The target was small ribosomal subunit protein uS11, from Bacteria candidate phyla.

Target sequence: MPPKAKKTSGSKKVKRNVPEANVYVIASYNNTLMTLTEPNGNVIAQASAGSCGFKGSRKSTPYAATVTAEKLMAKGAAYDVKKVKIFIKGVGTGREQAVRGLQAAGLELDAIFDITPAPHNGCRKKKRRRV

Starting antibody Fv, numbered sequentially along each chain: VH: DVQLQESGPSLVKPSQTLSLTCSVTGDSNGLNARSWIRKFPGNRLEYMGYVDYDGYAIYNPSLKSRISITRDTSKNQYYLDLNSVTTEDTATYYCANHSLEYWGQGTLVTVSA VL: DIVLTQSPATLSVTPGNSVSLSCRASQSISSFLHWYQQKSHESPRLLIKYASYLESGIPSRFSGSGSGTDFTLSINSVETEDFGMYFCQQRFQRPWTFGGGTKLEIK

Computed backbone of the complex, before any changes:
């Protein structure tokens, strides 16, 4: 049976277990966006540093990443996510800050993939970076 | 099935360093942060800190000058060092995954002259 | 630090009756409140995440409610295996803190 929703009125989603999910992180200069999905790509929840109340350059800080990750997991709590694969796209220290924020939020990690496009001088796409 | 087990001395003298090991099995990768928590006599719980997969650690500010949490990825072991202990550090010490869903059995450490 | 105050400190109940345990936060923690059970000689066991979401494997007689500063753990029709300590924990702000606990004991 689905758990009681704490503040929702009207039609409610039935609880569905997604023990292994994906988290997509876009770490930009001005923001950190995190999307929680099922393995098939269906979106469960989304959060950004902006939606968590951070402004300006503070949206890309380690603290902002932690708060964003915690908000993401709270939004996805009905799905009982246990373990995540993390797919990160971004530049500079924002990538490391996002991973640390996800760890600080208490996520159990299965794998970390860097999907940031890499420069390539050939005619074929390069493989994505792996943990 | 992640399993965690604490080990180390059960008696430590005041002013010494308390050192504990958390051995982890059933974890198929080394990507996960591990936390240390202690329970004082009288049932008060204190979150002590954690170390992430990359070795970066964050500590409870109340312990920051005395605590070190480290890891050895090749052994899948995690270590707590607490310096300059007093009798007030007597507690049962637990390691856990950072989500605090899986806890070790706990090990009682008594600090006594 | 965010202080979590649990009440009552001890709650005596006859098996089969229902109980409610209170946890109050010193400031709003939204719904970032979790509940743990610890029986004698055992490690803490997670019961409820984010105030109201039951952890897998936990009996449905357990439920949680609340947001902001006032939170409740309810046990409908207490069973003999439910006696022990109950702790709330907040994950809104570092350092993470626990309440002082409520001991549930047989009346």
């Amino acid at each position: 049976m689905p758990p009681k929703a704490k503040k929702t009125s009207g039609s409610k989603k039935v609880k569905r277990n997604v023990p292994e999910a994906n988290v997509y992180v876009i770490a930009s200069y001005n923001n950190t966006l995190m999307t929680l999905t099922e393995p098939n790509g269906n979106v469960i929840a989304q959060a950004s540093a902006g939606s968590c109340g951070f402004k300006g350059s503070r949206k890309s800080t380690p603290y902002a990443a932690t708060v964003t990750a915690e908000k993401l997991m709270a939004k996805g709590a009905a799905y009982d996510v246990k373990k995540v694969k993390i797919f990160i796209k971004g530049v500079g220290t924002g990538r490391e800050q996002a991973v640390r924020g996800l760890q600080a939020a208490g996520l159990e990690l299965d794998a970390i993939f860097d999907i940031t496009p890499a420069p390539h001088n050939g005619c074929r796409k390069k493989k994505r970076r792996r943990v | 099935d992640v399993q965690l087990q604490e080990s180390g001395p059960s008696l430590v003298k005041p002013s010494q360093t308390l050192s504990l090991t958390c051995s982890v099995t059933g974890d198929s990768n080394g990507l996960n942060a591990r936390s240390w928590i202690r329970k004082f006599p009288g049932n008060r719980l204190e979150y002590m800190g954690y170390v992430d997969y990359d070795g970066y650690a964050i500590y409870n500010p109340s312990l920051k000058s005395r605590i070190s949490i480290t890891r050895d990825t090749s052994k899948n072991q995690y270590y707590l060092d607490l310096n300059s202990v007093t009798t007030e550090d007597t507690a049962t010490y637990y390691c856990a995954n950072h989500s605090l869903e899986y806890w070790g059995q706990g090990t009682l450490v008594t600090v006594s002259a | 630090d965010i202080v979590l105050t649990q009440s009552p400190a001890t709650l005596s109940v006859t098996p089969g009756n229902s109980v409610s345990l209170s946890c109050r936060a010193s400031q709003s923690i939204s719904s970032f409140l979790h509940w743990y059970q610890q029986k004698s000689h055992e490690s803490p066991r997670l019961l409820i995440k984010y105030a109201s979401y039951l952890e897998s494997g936990i009996p449905s007689r357990f439920s949680g409610s609340g947001s902001g500063t006032d939170f409740t753990l309810s046990i409908n029709s207490v069973e003999t295996e439910d006696f022990g300590m109950y702790f709330c924990q907040q994950r809104f702000q570092r350092p993470w803190t626990f309440g002082g606990g409520t001991k549930l004991e047989i009346k």

All structures and binding effects described here were predicted by computation, and none was measured.

## Mutant 1

Heavy-chain Y53R was combined with light-chain Y50A+R94I. Heavy-chain Tyr53 had touched target Val99 and Gln103. Light-chain Tyr50 had covered target Met73, Ala74 and Ala77, while Arg94 had paired with target Glu70 and hydrogen-bonded to the Ala104 backbone. The mutant ranked far worse than the starting design, which remained the template. It could not be placed reliably on the target, so contacts offered no explanation.

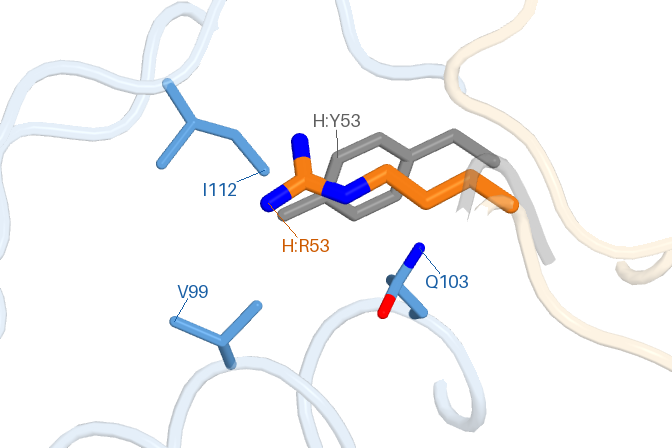
Heavy-chain Y53R near target Val99, Gln103 and Ile112, with the old side chain gray, the new one orange and target residues blue. Only one of the repeated predictions is pictured each time, with dashes for its possible hydrogen bonds; some don't hold up in repeat predictions, and the text doesn't count them.

## Mutant 2

Heavy-chain H98N accompanied light-chain F32L+F92I. His98 had hydrogen-bonded to the target backbone at Gln103 and Ala104, Phe32 had rested against target Glu70 and Ala74, and Phe92 had grazed Glu70. The modelled interaction got stronger, and this mutant became the template. Asn98 bonded to target Gln103, Leu107 and Glu108, while Leu32 and Ile92 added no contacts. A closer polar fit to this target loop may have helped, although no substitution was tested alone.

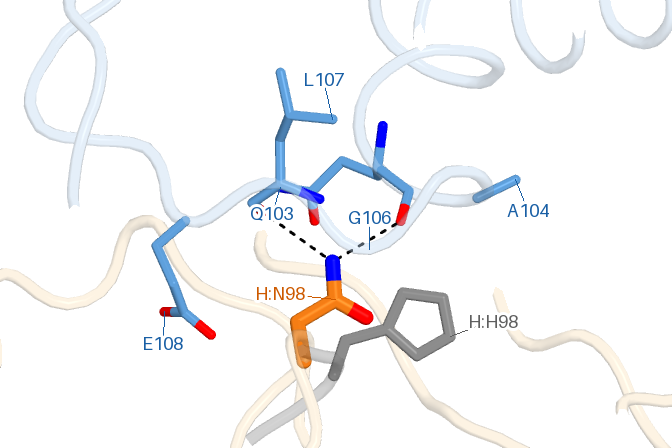
Heavy-chain H98N with target Gln103, Gly106, Leu107 and Glu108.

## Mutant 3

Heavy-chain D52Q removed a salt bridge to target Arg100, and light-chain Y50N replaced the ring lying on target Met73, Ala74 and Ala77. The pair scored below the template. Gln52 still reached Arg100, bonding to its backbone, but Asn50 only brushed Ala77. A short amide was probably poor cover for this nonpolar helix surface.

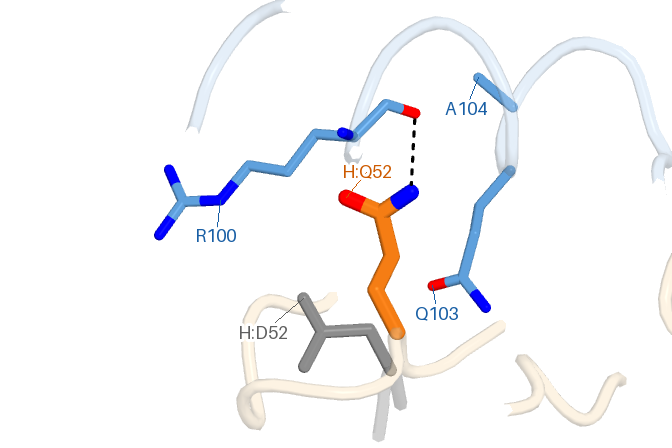
Heavy-chain D52Q beside target Arg100, Gln103 and Ala104.

## Mutant 4

Heavy-chain D27Y+L31G came with light-chain L32P. Asp27 had skimmed target Lys83, Leu31 had touched target Ala111, and Leu32 had met target Glu70. The ranking was essentially unchanged, and the template was kept. Tyr27 settled against Lys83, Gly31 made only glancing contacts, and Pro32 had no lasting partner. Heavy-chain Arg34 gained a salt bridge to target Glu108 as heavy-chain Asn97 let go of it, so gains and losses may have cancelled.

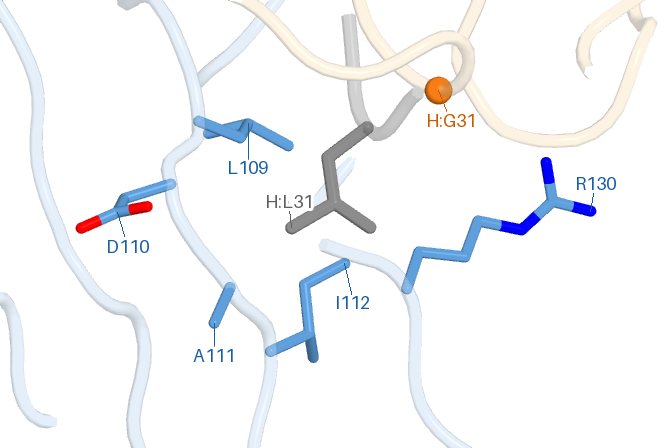
Heavy-chain L31G near target Leu109, Ala111 and Ile112.

## Mutant 5

Heavy-chain D52A+S99A joined light-chain W96R. Asp52 had paired with target Arg100, Ser99 had hydrogen-bonded to target Glu108, and Trp96 had lain against target Ala105 and Gly106. The set was predicted to stabilize the complex and was carried forward. Arg96 formed a salt bridge to target Glu70 and a hydrogen bond to the Ala104 backbone. Ala99 touched Gly106, and Ala52 scarcely reached the target. The arginine's ability to span a carboxylate and a backbone carbonyl plausibly contributed, and the Asp52 salt bridge appeared dispensable.

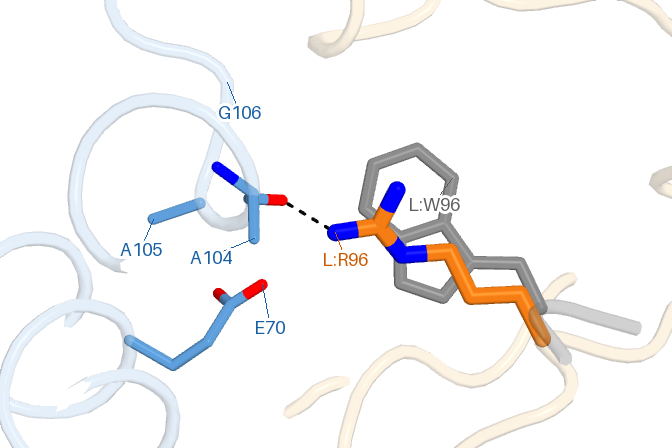
Light-chain W96R with target Glu70, Ala104, Ala105 and Gly106.

## Mutant 6

Heavy-chain D54T was made with light-chain S52A+Y53V. Asp54 had formed a salt bridge with target Arg100, the Ser52 backbone had bonded to target Ser11 and Lys12, and Tyr53 had covered target Lys12, Ala77 and Ala78. The modelled interaction got much weaker. Neither Thr54 nor Ala52 held a stable contact, and Val53 reached only Ala77. Arg100 lost its acidic partner as the helix lost an aromatic cover, and either loss could have been costly.

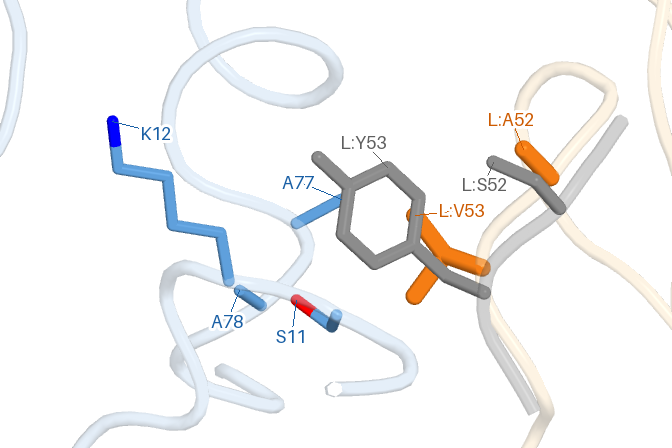
Light-chain S52A+Y53V beside target Ser11, Lys12, Ala77 and Ala78.

## Mutant 7

Heavy-chain Y56Q+E101Y was paired with light-chain Y50Q. Tyr56 had leaned on target Arg100, Glu101 had formed a salt bridge with target Lys82, and Tyr50 had spanned target Met73, Ala74 and Ala77. This combination ranked worse. Gln56 added a hydrogen bond to Arg100, but Tyr101 touched Lys82 without offsetting its charge, and Gln50 retained only Ala74. The new bond apparently did not repay the lost ion pair and packing.

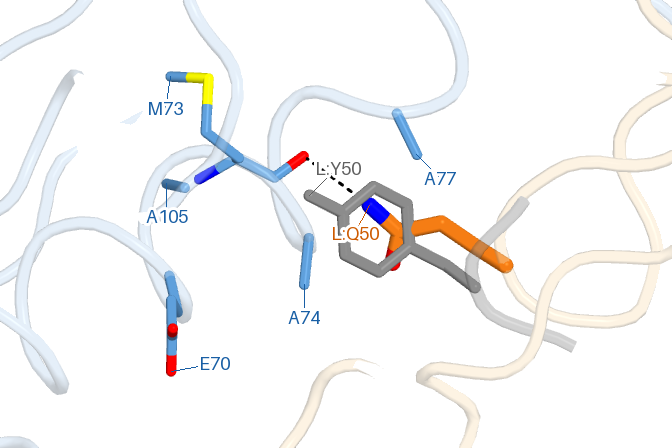
Light-chain Y50Q near target Met73, Ala74 and Ala77.

## Mutant 8

The substitutions were heavy-chain L31R and light-chain R94M. Leu31 had contacted target Leu109, Ala111 and Ile112, with its backbone bonded to Gln103, whereas Arg94 no longer had a steady partner. The mutant scored above the template and replaced it. Arg31 kept only the backbone bond, and Met94 rested on target Ala104. Hydrogen bonds also appeared from heavy-chain Asn32 to target Glu108 and from light-chain Tyr50 to target Glu70. Trading an idle charge for nonpolar contact may have helped, but Arg31's own contacts suggested no benefit.

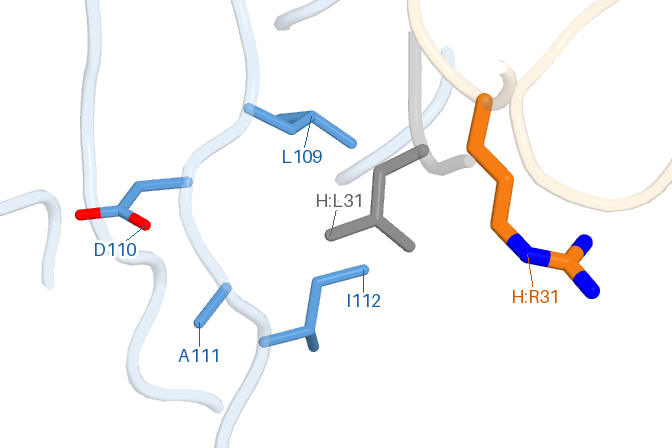
Heavy-chain L31R alongside target Leu109 through Ile112.

## Mutant 9

Light-chain K49R+Y50N altered neighbouring residues. Lys49 had paired with target Asp80, and Tyr50 had hydrogen-bonded to target Glu70 while covering Met73 and Ala74. Together they were predicted to destabilize the complex. Arg49 preserved the salt bridge and added a bond to the target Ala77 backbone, but Asn50 touched only Ala77. Loss of the tyrosine was again the likelier cause.

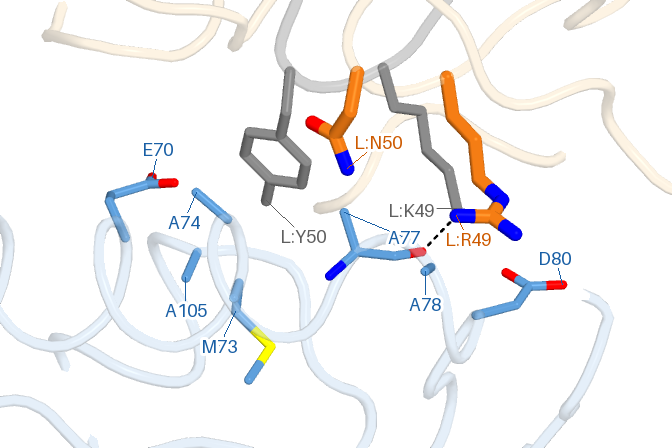
Light-chain K49R+Y50N with target Glu70, Met73, Ala74, Ala77 and Asp80.

## Mutant 10

Light-chain S52Y+L54R+R91Y came next. Ser52 and Leu54 had bonded backbone to backbone with target Lys12, and Arg91 had linked target Glu70 to the backbone of Ala104 and Ala105. The result scored below the template. Tyr52 moved onto target Pro2, and Arg54 found no stable partner. Tyr91 still bonded to the target backbone but could not form the Glu70 salt bridge, a probable cost alongside the lost Lys12 bonds.

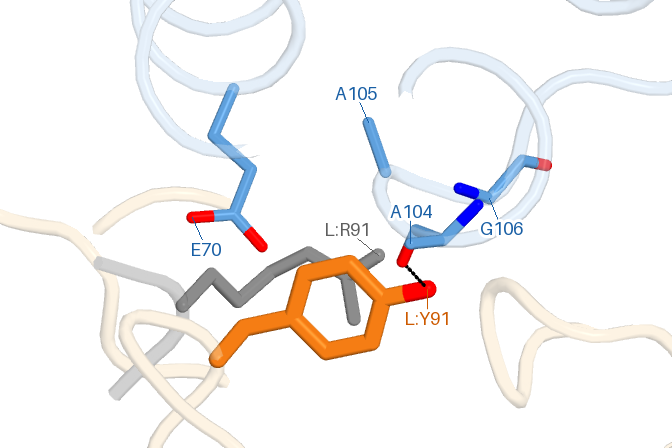
Light-chain R91Y near target Glu70, Ala104, Ala105 and Gly106.

## Mutant 11

Heavy-chain Y56W accompanied light-chain I92W+R96L. Tyr56 had rested on target Arg100, Ile92 had grazed target Tyr63 and Val67, and Arg96 had bridged target Glu70 and Ala104. The modelled interaction got weaker. Trp56 stayed on Arg100 and Trp92 gained packing against target Val67 and Lys71, but Leu96 disengaged. Extra aromatic surface seemingly could not make up for the arginine's polar bonds.

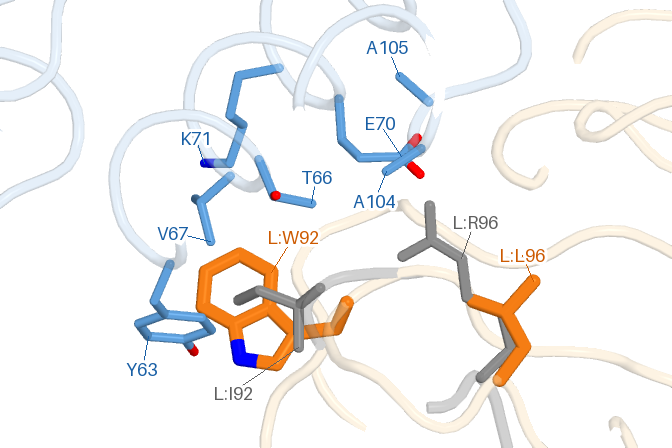
Light-chain I92W+R96L with target Val67, Glu70, Lys71 and Ala104.

## Mutant 12

Heavy-chain Y53N+A99Q was combined with light-chain R96K. Tyr53 had nestled against target Val99, Gln103 and Ile112, Ala99 had touched target Gly106, and Arg96 had held target Glu70 and Ala104. The mutant ranked far worse. Gln99 remained on Gly106, but Asn53 left the tyrosine's patch, and Lys96 formed no salt bridge despite its charge. Both the aromatic ring and arginine's broad, hydrogen-bonding guanidinium group may have mattered.

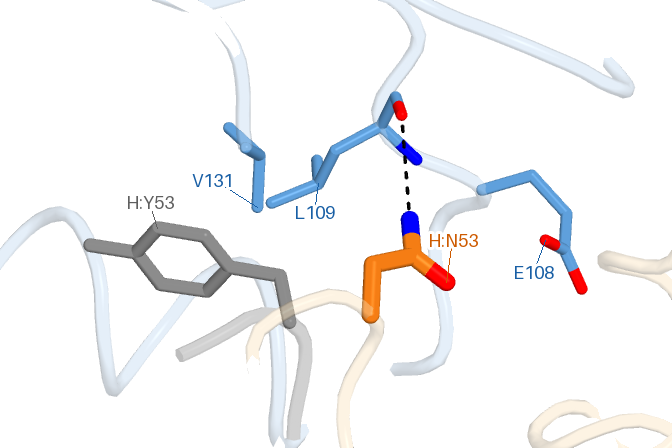
Heavy-chain Y53N near target Glu108, Leu109 and Val131, with the old binder laid onto the new pose.

## Mutant 13

Heavy-chain R31Y joined light-chain L32F+Y53W. Arg31 had bonded through its backbone to target Gln103, Leu32 had touched target Glu70, and Tyr53 had covered target Lys12, Ala77 and Ala78. The mutant scored about level with the template, which was retained. Tyr31 kept the backbone bond, Phe32 extended to target Lys71 and Ala74, and Trp53 still covered Ala77 and Ala78. The exchanges seemed to preserve what each position supplied.

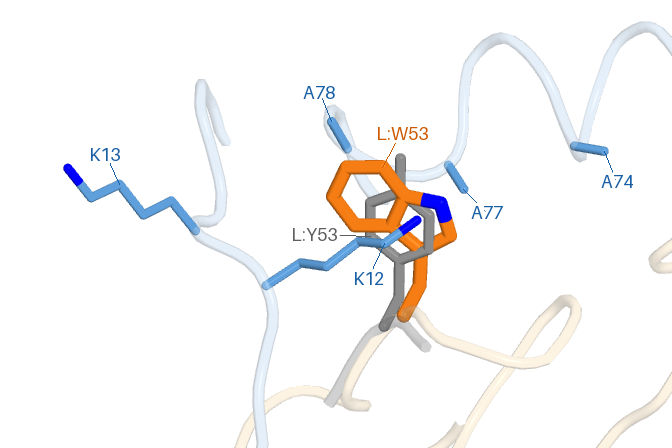
Light-chain Y53W beside target Lys12, Lys13, Ala77 and Ala78.

## Mutant 14

In light-chain L32F+Y53M+R91M, the original Leu32 and Arg91 had both contacted target Glu70, and Tyr53 had lain over target Lys12, Ala77 and Ala78. These substitutions were predicted to destabilize the complex greatly. The binder shifted, and although Phe32 and Met53 still met the target helix, Met91 made only marginal contacts. Since Phe32 had been tolerated in mutant 13, suspicion fell on the lost Arg91 bonds, and possibly the missing Tyr53 ring.

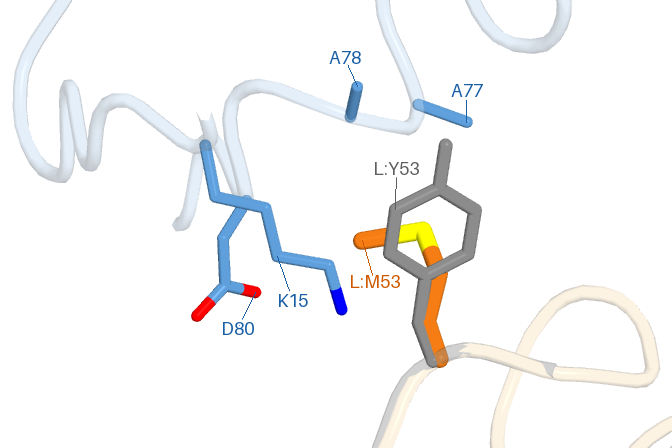
Light-chain Y53M near target Ala77, Ala78 and Asp80, with the old binder laid onto the new pose.

## Mutant 15

Heavy-chain N32Y+Y53L+N98L changed each heavy-chain binding loop. Asn32 had hydrogen-bonded to target Glu108 and the Leu109 backbone, Tyr53 had contacted target Val99, Gln103 and Ile112, and Asn98 had bonded to the Gln103 backbone. The mutant ranked worse. Tyr32 kept a bond to Glu108, Leu53 met Gln103 and Leu109, and Leu98 touched target Ala104. Neither asparagine's bond to the target backbone survived, and the new packing was probably insufficient compensation.

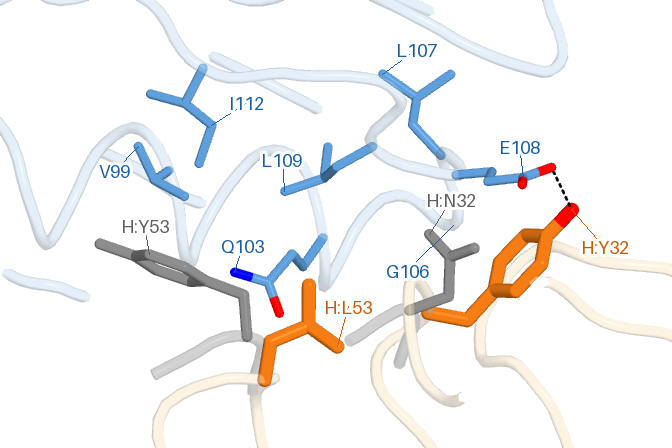
Heavy-chain N32Y+Y53L with target Val99, Gln103, Glu108, Leu109 and Ile112.

## What the predictions favored

Mutant 8 was the best design overall and ranked far better than the start. It carried heavy-chain L31R+D52A+H98N+S99A and light-chain F32L+F92I+R94M+W96R.

Final sequence: VH: DVQLQESGPSLVKPSQTLSLTCSVTGDSNGRNARSWIRKFPGNRLEYMGYVAYDGYAIYNPSLKSRISITRDTSKNQYYLDLNSVTTEDTATYYCANNALEYWGQGTLVTVSA VL: DIVLTQSPATLSVTPGNSVSLSCRASQSISSLLHWYQQKSHESPRLLIKYASYLESGIPSRFSGSGSGTDFTLSINSVETEDFGMYFCQQRIQMPRTFGGGTKLEIK

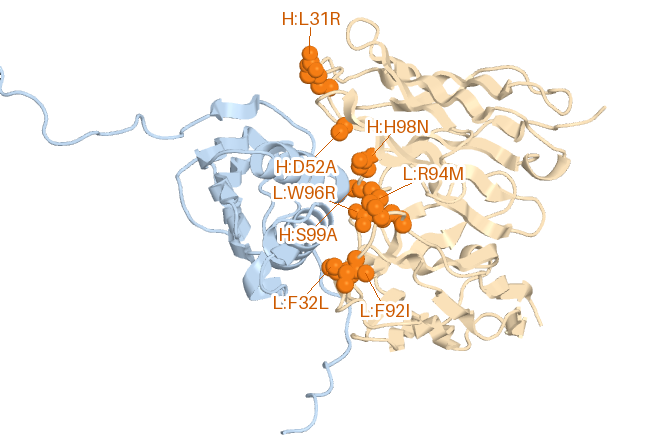
The final complex, with the target pale blue, the binder pale orange and side chains that differ from the start as orange spheres.

Because substitutions always came in groups, the preference at each position remained an inference. The predictions favored arginines at light-chain 91 and 96, joining target Glu70 to the backbone around Ala104. They also favored aromatic rings at light-chain 50 and 53, over the target helix from Met73 to Ala78, and tyrosine at heavy-chain 53, against target Val99, Gln103 and Ile112. Asparagines at heavy-chain 32 and 98 suited the exposed target backbone, while heavy-chain Asp54 and Glu101 complemented target Arg100 and Lys82.

Heavy-chain 31 and light-chain 32 tolerated varied side chains, and heavy-chain 52 needed no charge. The changes the predictions argued against were replacing the key rings with nonaromatic side chains, exchanging the two asparagines for bulkier residues, neutralizing heavy-chain Asp54 or Glu101, and giving up either bridging arginine, even for lysine at light-chain 96.